Designing a nanobody against cysteine-rich receptor-like protein kinase 2

Target, a Gnk2-homologous domain of Arabidopsis thaliana cysteine-rich receptor-like protein kinase 2: KGPEDSIVCGNTTRKNKTFGDAVRQGLRNAVTEASGTGGYARASAKAGESESESAFVLANCWRTLSPDSCKQCLENASASVVKGCLPWSEGRALHTGCFLRYSDQDF

Starting nanobody, numbered sequentially along the chain: QLQLVESGGGLVQAGGSLRLSCTASGSVYSEGWFRQGPGKEREFVAYIFVSSGSTYYADSVKGRFTISRDNAKNTLYLQMNSLKSEDTAVYYCAAEPEDSVSAELVWGKGTRVTVSS

A model of the two together, with the target as the first chain:
Amino acid sequence: KGPEDSIVCGNTTRKNKTFGDAVRQGLRNAVTEASGTGGYARASAKAGESESESAFVLANCWRTLSPDSCKQCLENASASVVKGCLPWSEGRALHTGCFLRYSDQDF
Amino acid sequence: QLQLVESGGGLVQAGGSLRLSCTASGSVYSEGWFRQGPGKEREFVAYIFVSSGSTYYADSVKGRFTISRDNAKNTLYLQMNSLKSEDTAVYYCAAEPEDSVSAELVWGKGTRVTVSS
């Protein structure tokens, strides 16, 4: 994490454990896809059988990053947004070299 | 340190079944299976969150593989049915330790599955 790195969270919480799980899974999916296929991914994950909610995730790396650097940047950004924003329904991490966003709304 | 021990890999004919096991040395928040086939990147297979019971599967295995846990034995399973040659890979157990807040995974050493035609 660098000194310019930041997170911005939403203002509505979802304390439902299954949303948090869906966010974690969606982030994992997005990081894997973005680091393997050119630095961009959109992913989603459903929250539980009894809920109609989903988590939607965007991941983006600078095109100049190697796959390994993109993965490391996005993993650090993922850790930041999980630690700093859940259980809020929206979270964004802006890191040097990459960007992550999760939401309970499709975007 | 959380440790993961996989077992159950082996040689099986196409159309057959195999069950993988993974025993964790401590409490986990979530855990799952990943695999790496010959000449391929490691890919997601299936994942489970312990408290909620939520499960997730890669499209390539939906309907054929089932992930489950025996919470009392702290053991994760992957039941693999209708196996195809494409399922040949080293399968890795991975887990998020219970008190992790970062989704960081600890990895096992892997167990090899070979599906022959």
């Amino acid at each position: 994490k660098g000194p310019e790195d930041s997170i911005v969270c939403g203002n509505t919480t979802r304390k439902n454990k299954t949303f948090g799980d869906a966010v974690r899974q969606g982030l994992r999916n997005a990081v894997t896809e973005a680091s393997g296929t050119g630095g961009y991914a959109r992913a989603s994950a459903k929250a539980g059988e009894s809920e109609s909610e989903s988590a939607f995730v965007l991941a983006n790396c600078w095109r100049t990053l190697s796959p390994d650097s993109c993965k490391q940047c996005l993993e650090n950004a993922s850790a930041s947004v999980v630690k700093g924003c859940l259980p809020w329904s929206e979270g964004r991490a802006l890191h040097t070299g990459c960007f992550l966003r999760y939401s309970d709304q499709d975007f | 340190q959380l440790q993961l021990v996989e077992s159950g890999g082996g040689l099986v004919q196409a159309g057959g079944s195999l069950r993988l096991s993974c025993t964790a040395s401590g409490s986990v928040y979530s855990e799952g299976w990943f695999r790496q086939g010959p000449g391929k990147e490691r890919e997601f297979v299936a994942y489970i969150f312990v408290s909620s019971g939520s499960t997730y599967y890669a499209d390539s295995v939906k309907g054929r593989f089932t992930i489950s846990r025996d919470n009392a034995k702290n053991t994760l399973y992957l039941q693999m049915n209708s196996l195809k040659s494409e399922d040949t890979a080293v399968y890795y157990c991975a887990a998020e330790p219970e008190d992790s807040v970062s989704a960081e995974l600890v990895w096992g050493k892997g167990t090899r599955v070979t599906v022959s035609s």

Every structure and every effect on binding described here comes from computation, not from an experiment.

1. What does the swap Y56R do to the starting nanobody? The binder's Y56 rests against target Q25 and A45 and hydrogen-bonds to the backbone of K46. The swap brings a large predicted loss. No reliable bound arrangement emerges, which suggests that a flat aromatic ring suits this patch better than a flexible, charged chain.

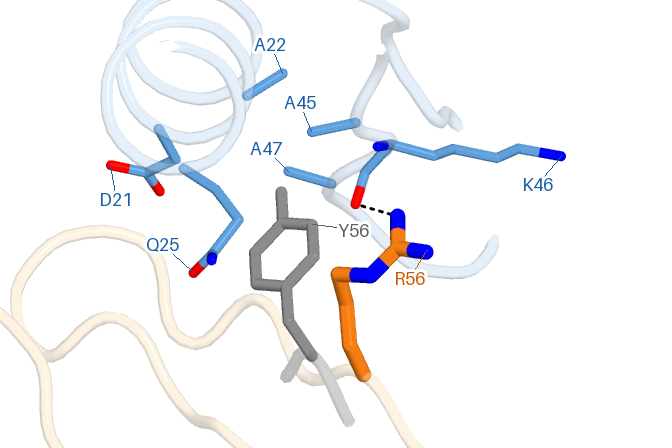
Y56R near target Q25, A45 and K46, with the old side chain gray, the new one orange and target residues blue. In every panel, a dashed line is a polar contact in that particular model; a bond that most other predictions lack is treated as absent in the text.

2. How do F49K, E96D and S100I fare together? Binder F49 lies against target D21 and R24, binder E96 forms a salt bridge with that arginine, and S100 has no steady partner. Computed binding drops sharply, and the nanobody's placement becomes uncertain. Lysine may be repelled by R24, and the shorter aspartate may not reach it, but neither effect is isolated.

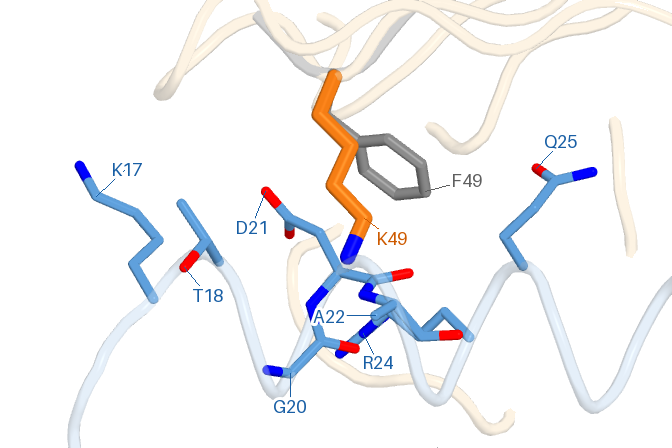
F49K overlaid on the earlier pose, beside target D21, R24 and Q25.

3. What happens with F49N, S52D and Y56H? In the binder, F49 contacts target D21 and R24, S52 hydrogen-bonds to D21, and Y56 meets target Q25, A45 and K46. This design comes out far behind the start in the prediction, with no trustworthy contacts to inspect. Plausibly, it gives up too much aromatic surface while placing a negative charge beside D21.

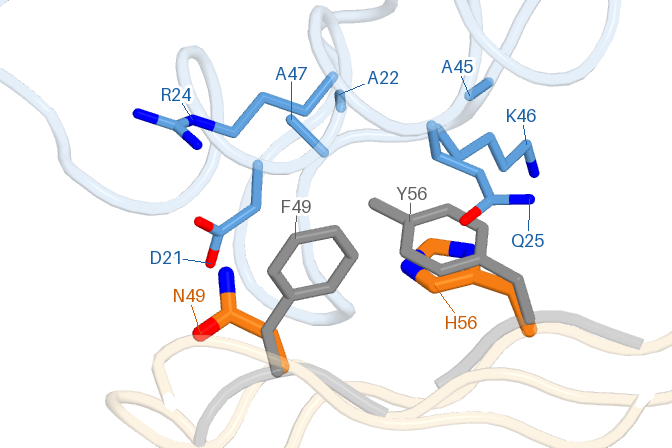
Y56H and F49N on the earlier pose, with target D21, R24, Q25 and A45.

4. Do S51R, E98L and V101F help or hurt? Binder S51 touches target K17, binder V101 touches target K83, and E98 makes no lasting contact. The combination is expected to hurt badly, and the complex is left ill-defined. Charge repulsion at K17 or crowding near K83 could be responsible.

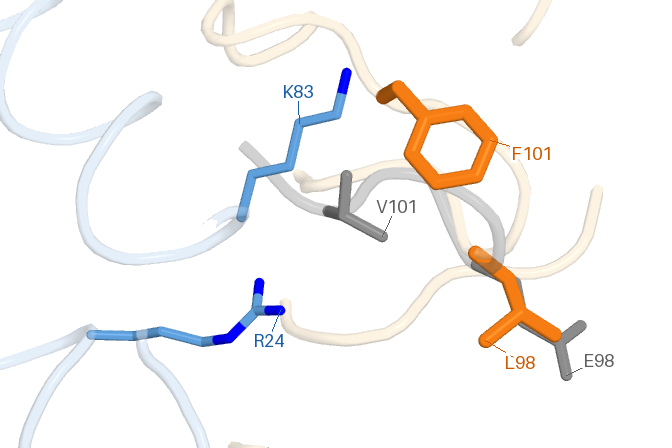
V101F and E98L superimposed on the earlier pose, with target R24 and K83.

5. What comes of Y29Q, F49Y and S102P? Binder Y29 hydrogen-bonds to target D21 and leans on R24, binder F49 touches both, and S102 sits against target A79. The modelled interaction gets stronger, making this the best design so far. Q29 now hydrogen-bonds to R24, Y49 keeps the old ring's contacts and adds packing and hydrogen bonds with target Q25, and P102 rests on target V82. Binder E96 gains a salt bridge to target R28, while binder F34 loses touch with that arginine. Either the new polar contacts or proline's fit against valine could explain the gain; all three swaps carry forward.

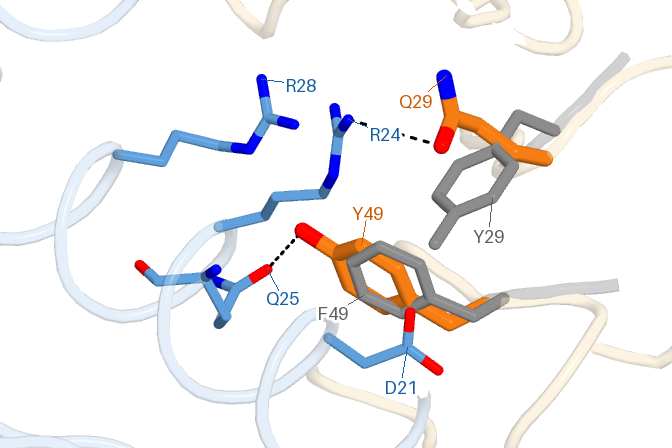
F49Y and Y29Q among target D21, R24, Q25 and R28.

6. What does V101T change? In the best design so far, binder V101 lies against target A79. Computed binding goes down steeply, and no dependable pose remains. Threonine is about the size of valine but trades a methyl for a hydroxyl, so the likely problem is polarity beside a nonpolar patch of helix.

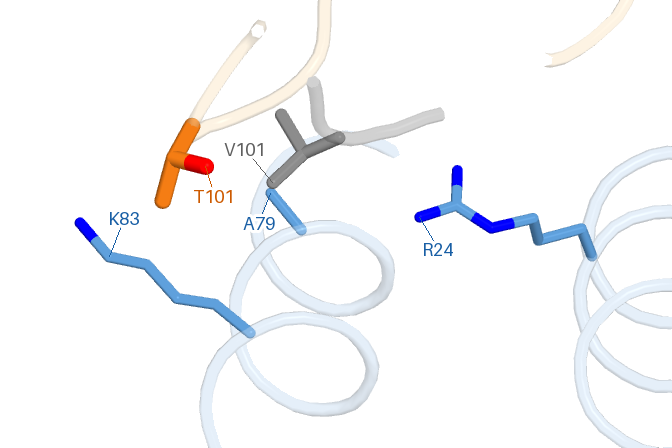
V101T placed on the earlier pose, near target R24, A79 and K83.

7. Where do Y49Q, S51M and S54L lead? Binder Y49 covers target D21, R24 and Q25, hydrogen-bonding to the last. Binder S51 grazes target K17 and D21, while S54 touches target A47 and hydrogen-bonds to the backbone of G48. The predicted loss is large. Without a settled complex the cause is open, though removing the ring and replacing small serines with bulky nonpolar groups could both disturb the fit.

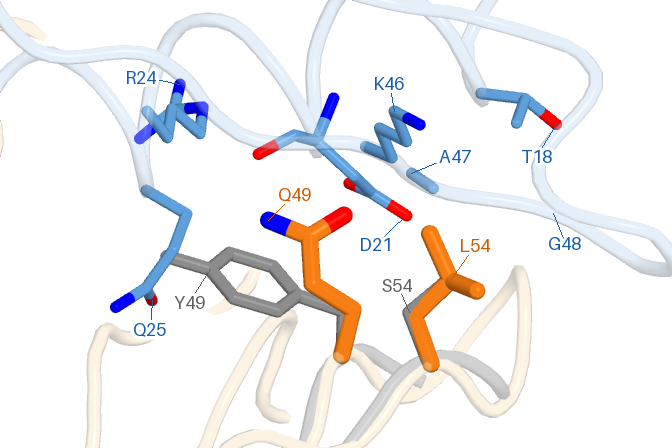
Y49Q and S54L on the earlier pose, with target D21, R24, Q25, A47 and G48.

8. What if Q29Y and Y49F restore two starting residues alongside V101P? Binder Q29 hydrogen-bonds to target R24, Y49 lies across target D21, R24 and Q25 with hydrogen bonds to Q25, and V101 touches target A79. This design comes out ahead in the prediction and becomes the best design so far. Y29 hydrogen-bonds to target K17 and D21 and leans on R24, F49 keeps the packing without the hydrogen bonds, and P101 only brushes R24. Binder E104 also ends up near the like-charged target E75. Only P101 and P102 now differ from the start; they may stiffen their loop in a useful shape, since the contacts alone do not clearly explain the gain.

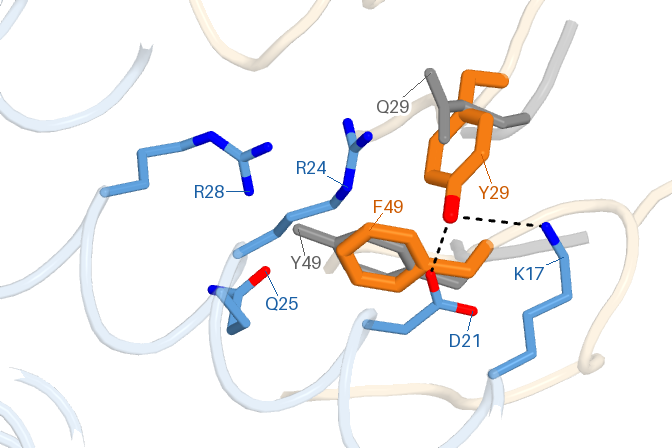
Y49F and Q29Y beside target K17, D21, R24 and Q25.

9. How does the nanobody respond to F49D, S52Y and S100F? Its F49 spans target D21, R24 and Q25, its S52 hydrogen-bonds to D21, and its S100 has no regular contact. The modelled interaction gets much weaker, leaving no convincing placement. Aspartate probably repels D21, and tyrosine may be too large for the serine's space.

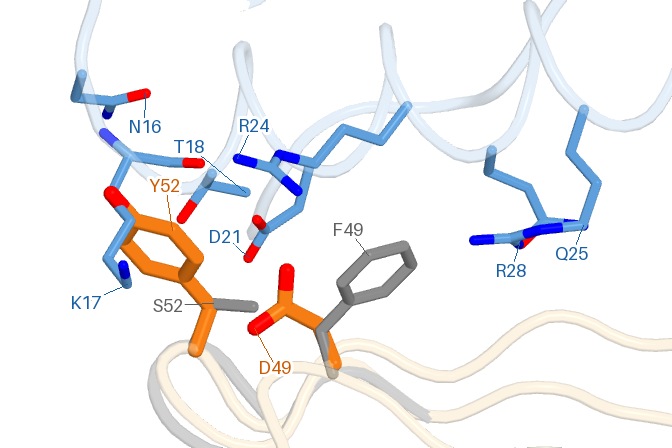
F49D and S52Y overlaid on the earlier pose, near target K17, D21, R24 and Q25.

10. What is the effect of Y47H, Y56R and P102I? Binder Y47 rests on target R28, Y56 meets target Q25, A45 and K46, and P102 sits on target V82. Computed binding falls a long way. The nanobody shifts: H47 only skims Q25 and R28, R56 hydrogen-bonds to Q25 and the K46 backbone and touches target E49, and I102 reaches target R24, L27 and S78. Binder F49 and S54 pick up target A47, but binder Y29 loses its hydrogen bond to target D21 and S51 leaves target K17. The new contacts apparently cannot make up for the original fit.

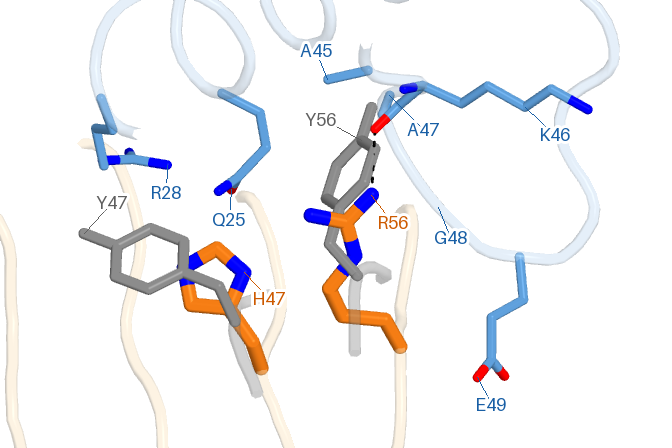
Y56R and Y47H with target Q25, R28, K46 and E49.

11. What does A103L do on its own? The binder's A103 has no consistent contact with the target. The result is a predicted gain, and the swap joins the best design so far. L103 nestles against target R24, L27 and S78, and binder E104 is no longer close to target E75. Leucine probably fills a space between helices that alanine cannot reach across, and relief of the charge repulsion may contribute.

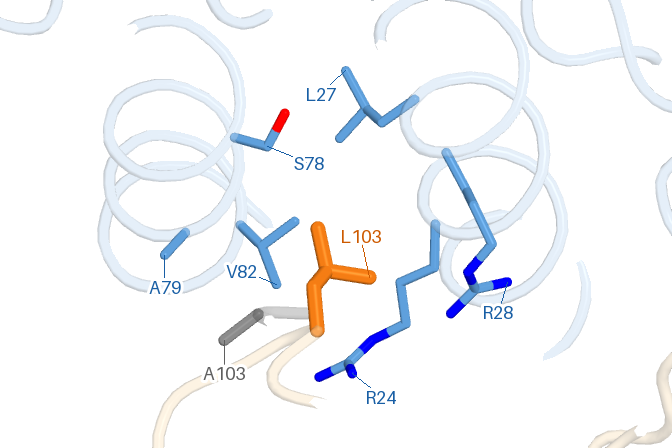
A103L beside target R24, L27 and S78.

12. How do S51K, P102S and L103A compare with that design? Binder S51 touches target K17, P102 now covers target A79 and V82, and L103 contacts target R24, L27 and S78. Together the swaps are expected to hurt greatly, and the bound geometry is unresolved. L103A undoes the previous gain, while losing proline's packing and putting lysine beside K17 may add to the cost.

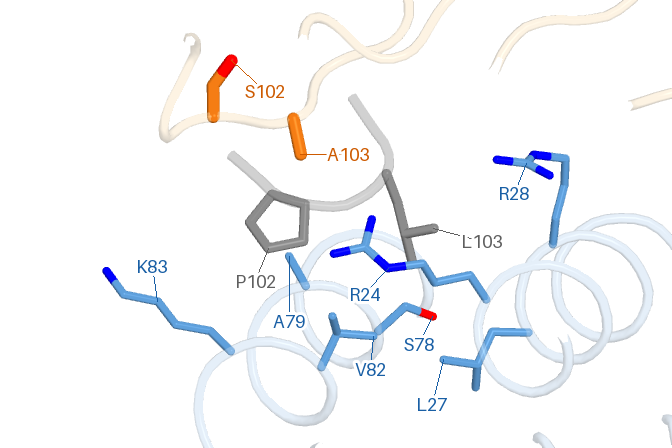
L103A and P102S on the earlier pose, with target R24, L27, S78, A79 and V82.

13. What about L103Y? The binder's leucine sits against target R24, L27 and S78. Tyrosine comes out behind in the prediction, so leucine stays. Y103 touches target L27, R28, E75, S78 and A79 and hydrogen-bonds to the R28 backbone, but it gives up R24, and binder Y47 loses a hydrogen bond to R28. The larger ring seems to gain its reach at the expense of existing interactions.

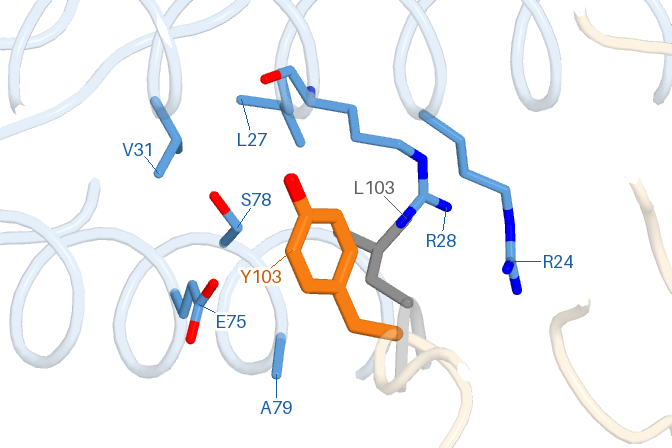
L103Y among target L27, R28, E75, S78 and A79.

14. What follows from F49W, S54T and E96R? Binder F49 lies over target D21, R24 and Q25, S54 lightly touches target T18 and G48, and E96 forms the salt bridge with R24. A large predicted loss follows, with no clear binding mode. Reversing the charge that faces R24 is a likely cause, although tryptophan may also be too bulky.

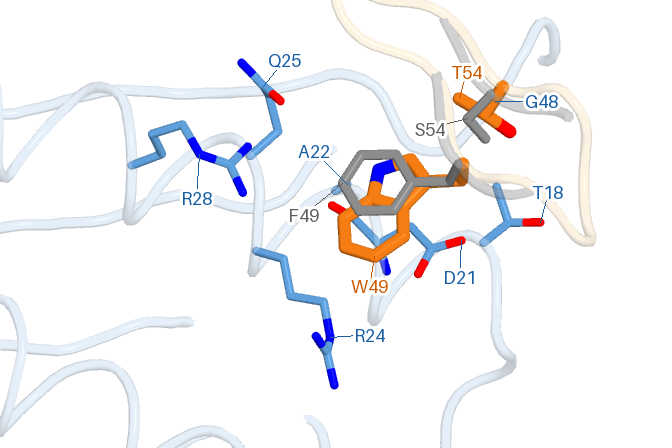
F49W and S54T superimposed on the earlier pose, near target T18, D21, R24, Q25 and G48.

15. How do Y47Q, Y56S and P102Q play out? Binder Y47 lies along target R28 and hydrogen-bonds to it, Y56 engages target Q25, A45 and K46, and P102 covers target A79 and V82. The modelled interaction weakens severely, and the new contacts cannot be assigned. Each swap replaces a ring with a polar chain, probably removing packing across the interface.

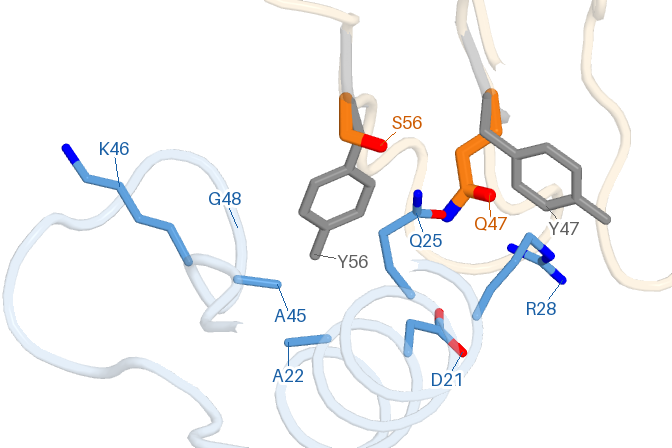
Y56S and Y47Q on the earlier pose, with target Q25, R28, A45 and K46.

16. What do Y29K, S52R and L103K bring? Binder Y29 and S52 hydrogen-bond to target D21, Y29 also touches target R24, and L103 meets target R24, L27 and S78. The design lands far behind in the prediction and has no dependable pose. Although D21 is acidic, target K17, R24 and R28 lie along the same helix and may repel the added positive charges.

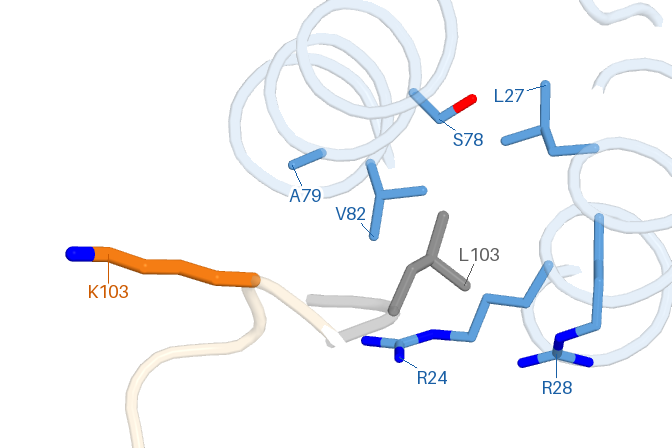
L103K placed on the earlier pose, near target R24, L27, R28 and S78.

17. What does F49H do by itself? The binder's F49 rests across target D21, R24 and Q25. Computed binding goes far down, and the swap is not kept. No reliable complex shows why, but histidine's smaller, more polar ring is probably a poor substitute for the broad face that phenylalanine or tyrosine lays on this helix.

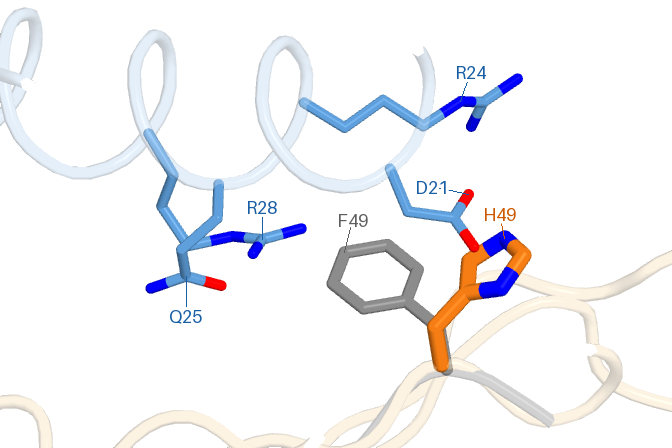
F49H overlaid on the earlier pose, beside target D21, R24, Q25 and R28.

The best design overall is design 11, which carries V101P, S102P and A103L and comes out far ahead of the start in the prediction: QLQLVESGGGLVQAGGSLRLSCTASGSVYSEGWFRQGPGKEREFVAYIFVSSGSTYYADSVKGRFTISRDNAKNTLYLQMNSLKSEDTAVYYCAAEPEDSPPLELVWGKGTRVTVSS

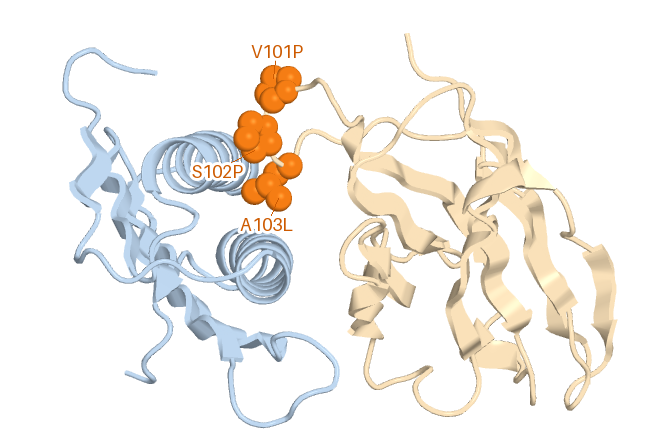
The final complex, with the target pale blue, the binder pale orange and side chains that differ from the start as orange spheres.

The predictions favor a binder that lays aromatic rings along the target helix bearing D21, R24, Q25 and R28. Binder Y29, Y47 and F49 do this, while Y56 links Q25 to the target strand at A45 and K46. Single swaps support the importance of F49 and Y56. The evidence for Y29 and Y47 comes from combinations, and Q29 with Y49 also appears in a design with a predicted gain. Around the rings, the favored designs keep small serines at binder positions 51 and 52, facing target K17 and D21, and glutamate at 96 to pair with target R24.

In the binder's loop at 101 to 103, the predictions favor compact nonpolar residues: a pair of prolines, the second against target A79 and V82, then leucine against target R24, L27 and S78, where alanine seems too small and tyrosine too large. They disfavor threonine at 101, histidine at 49 and arginine at 56. Judging from combined swaps, they also argue against stripping away the rings or adding positive charge opposite this lysine- and arginine-rich surface.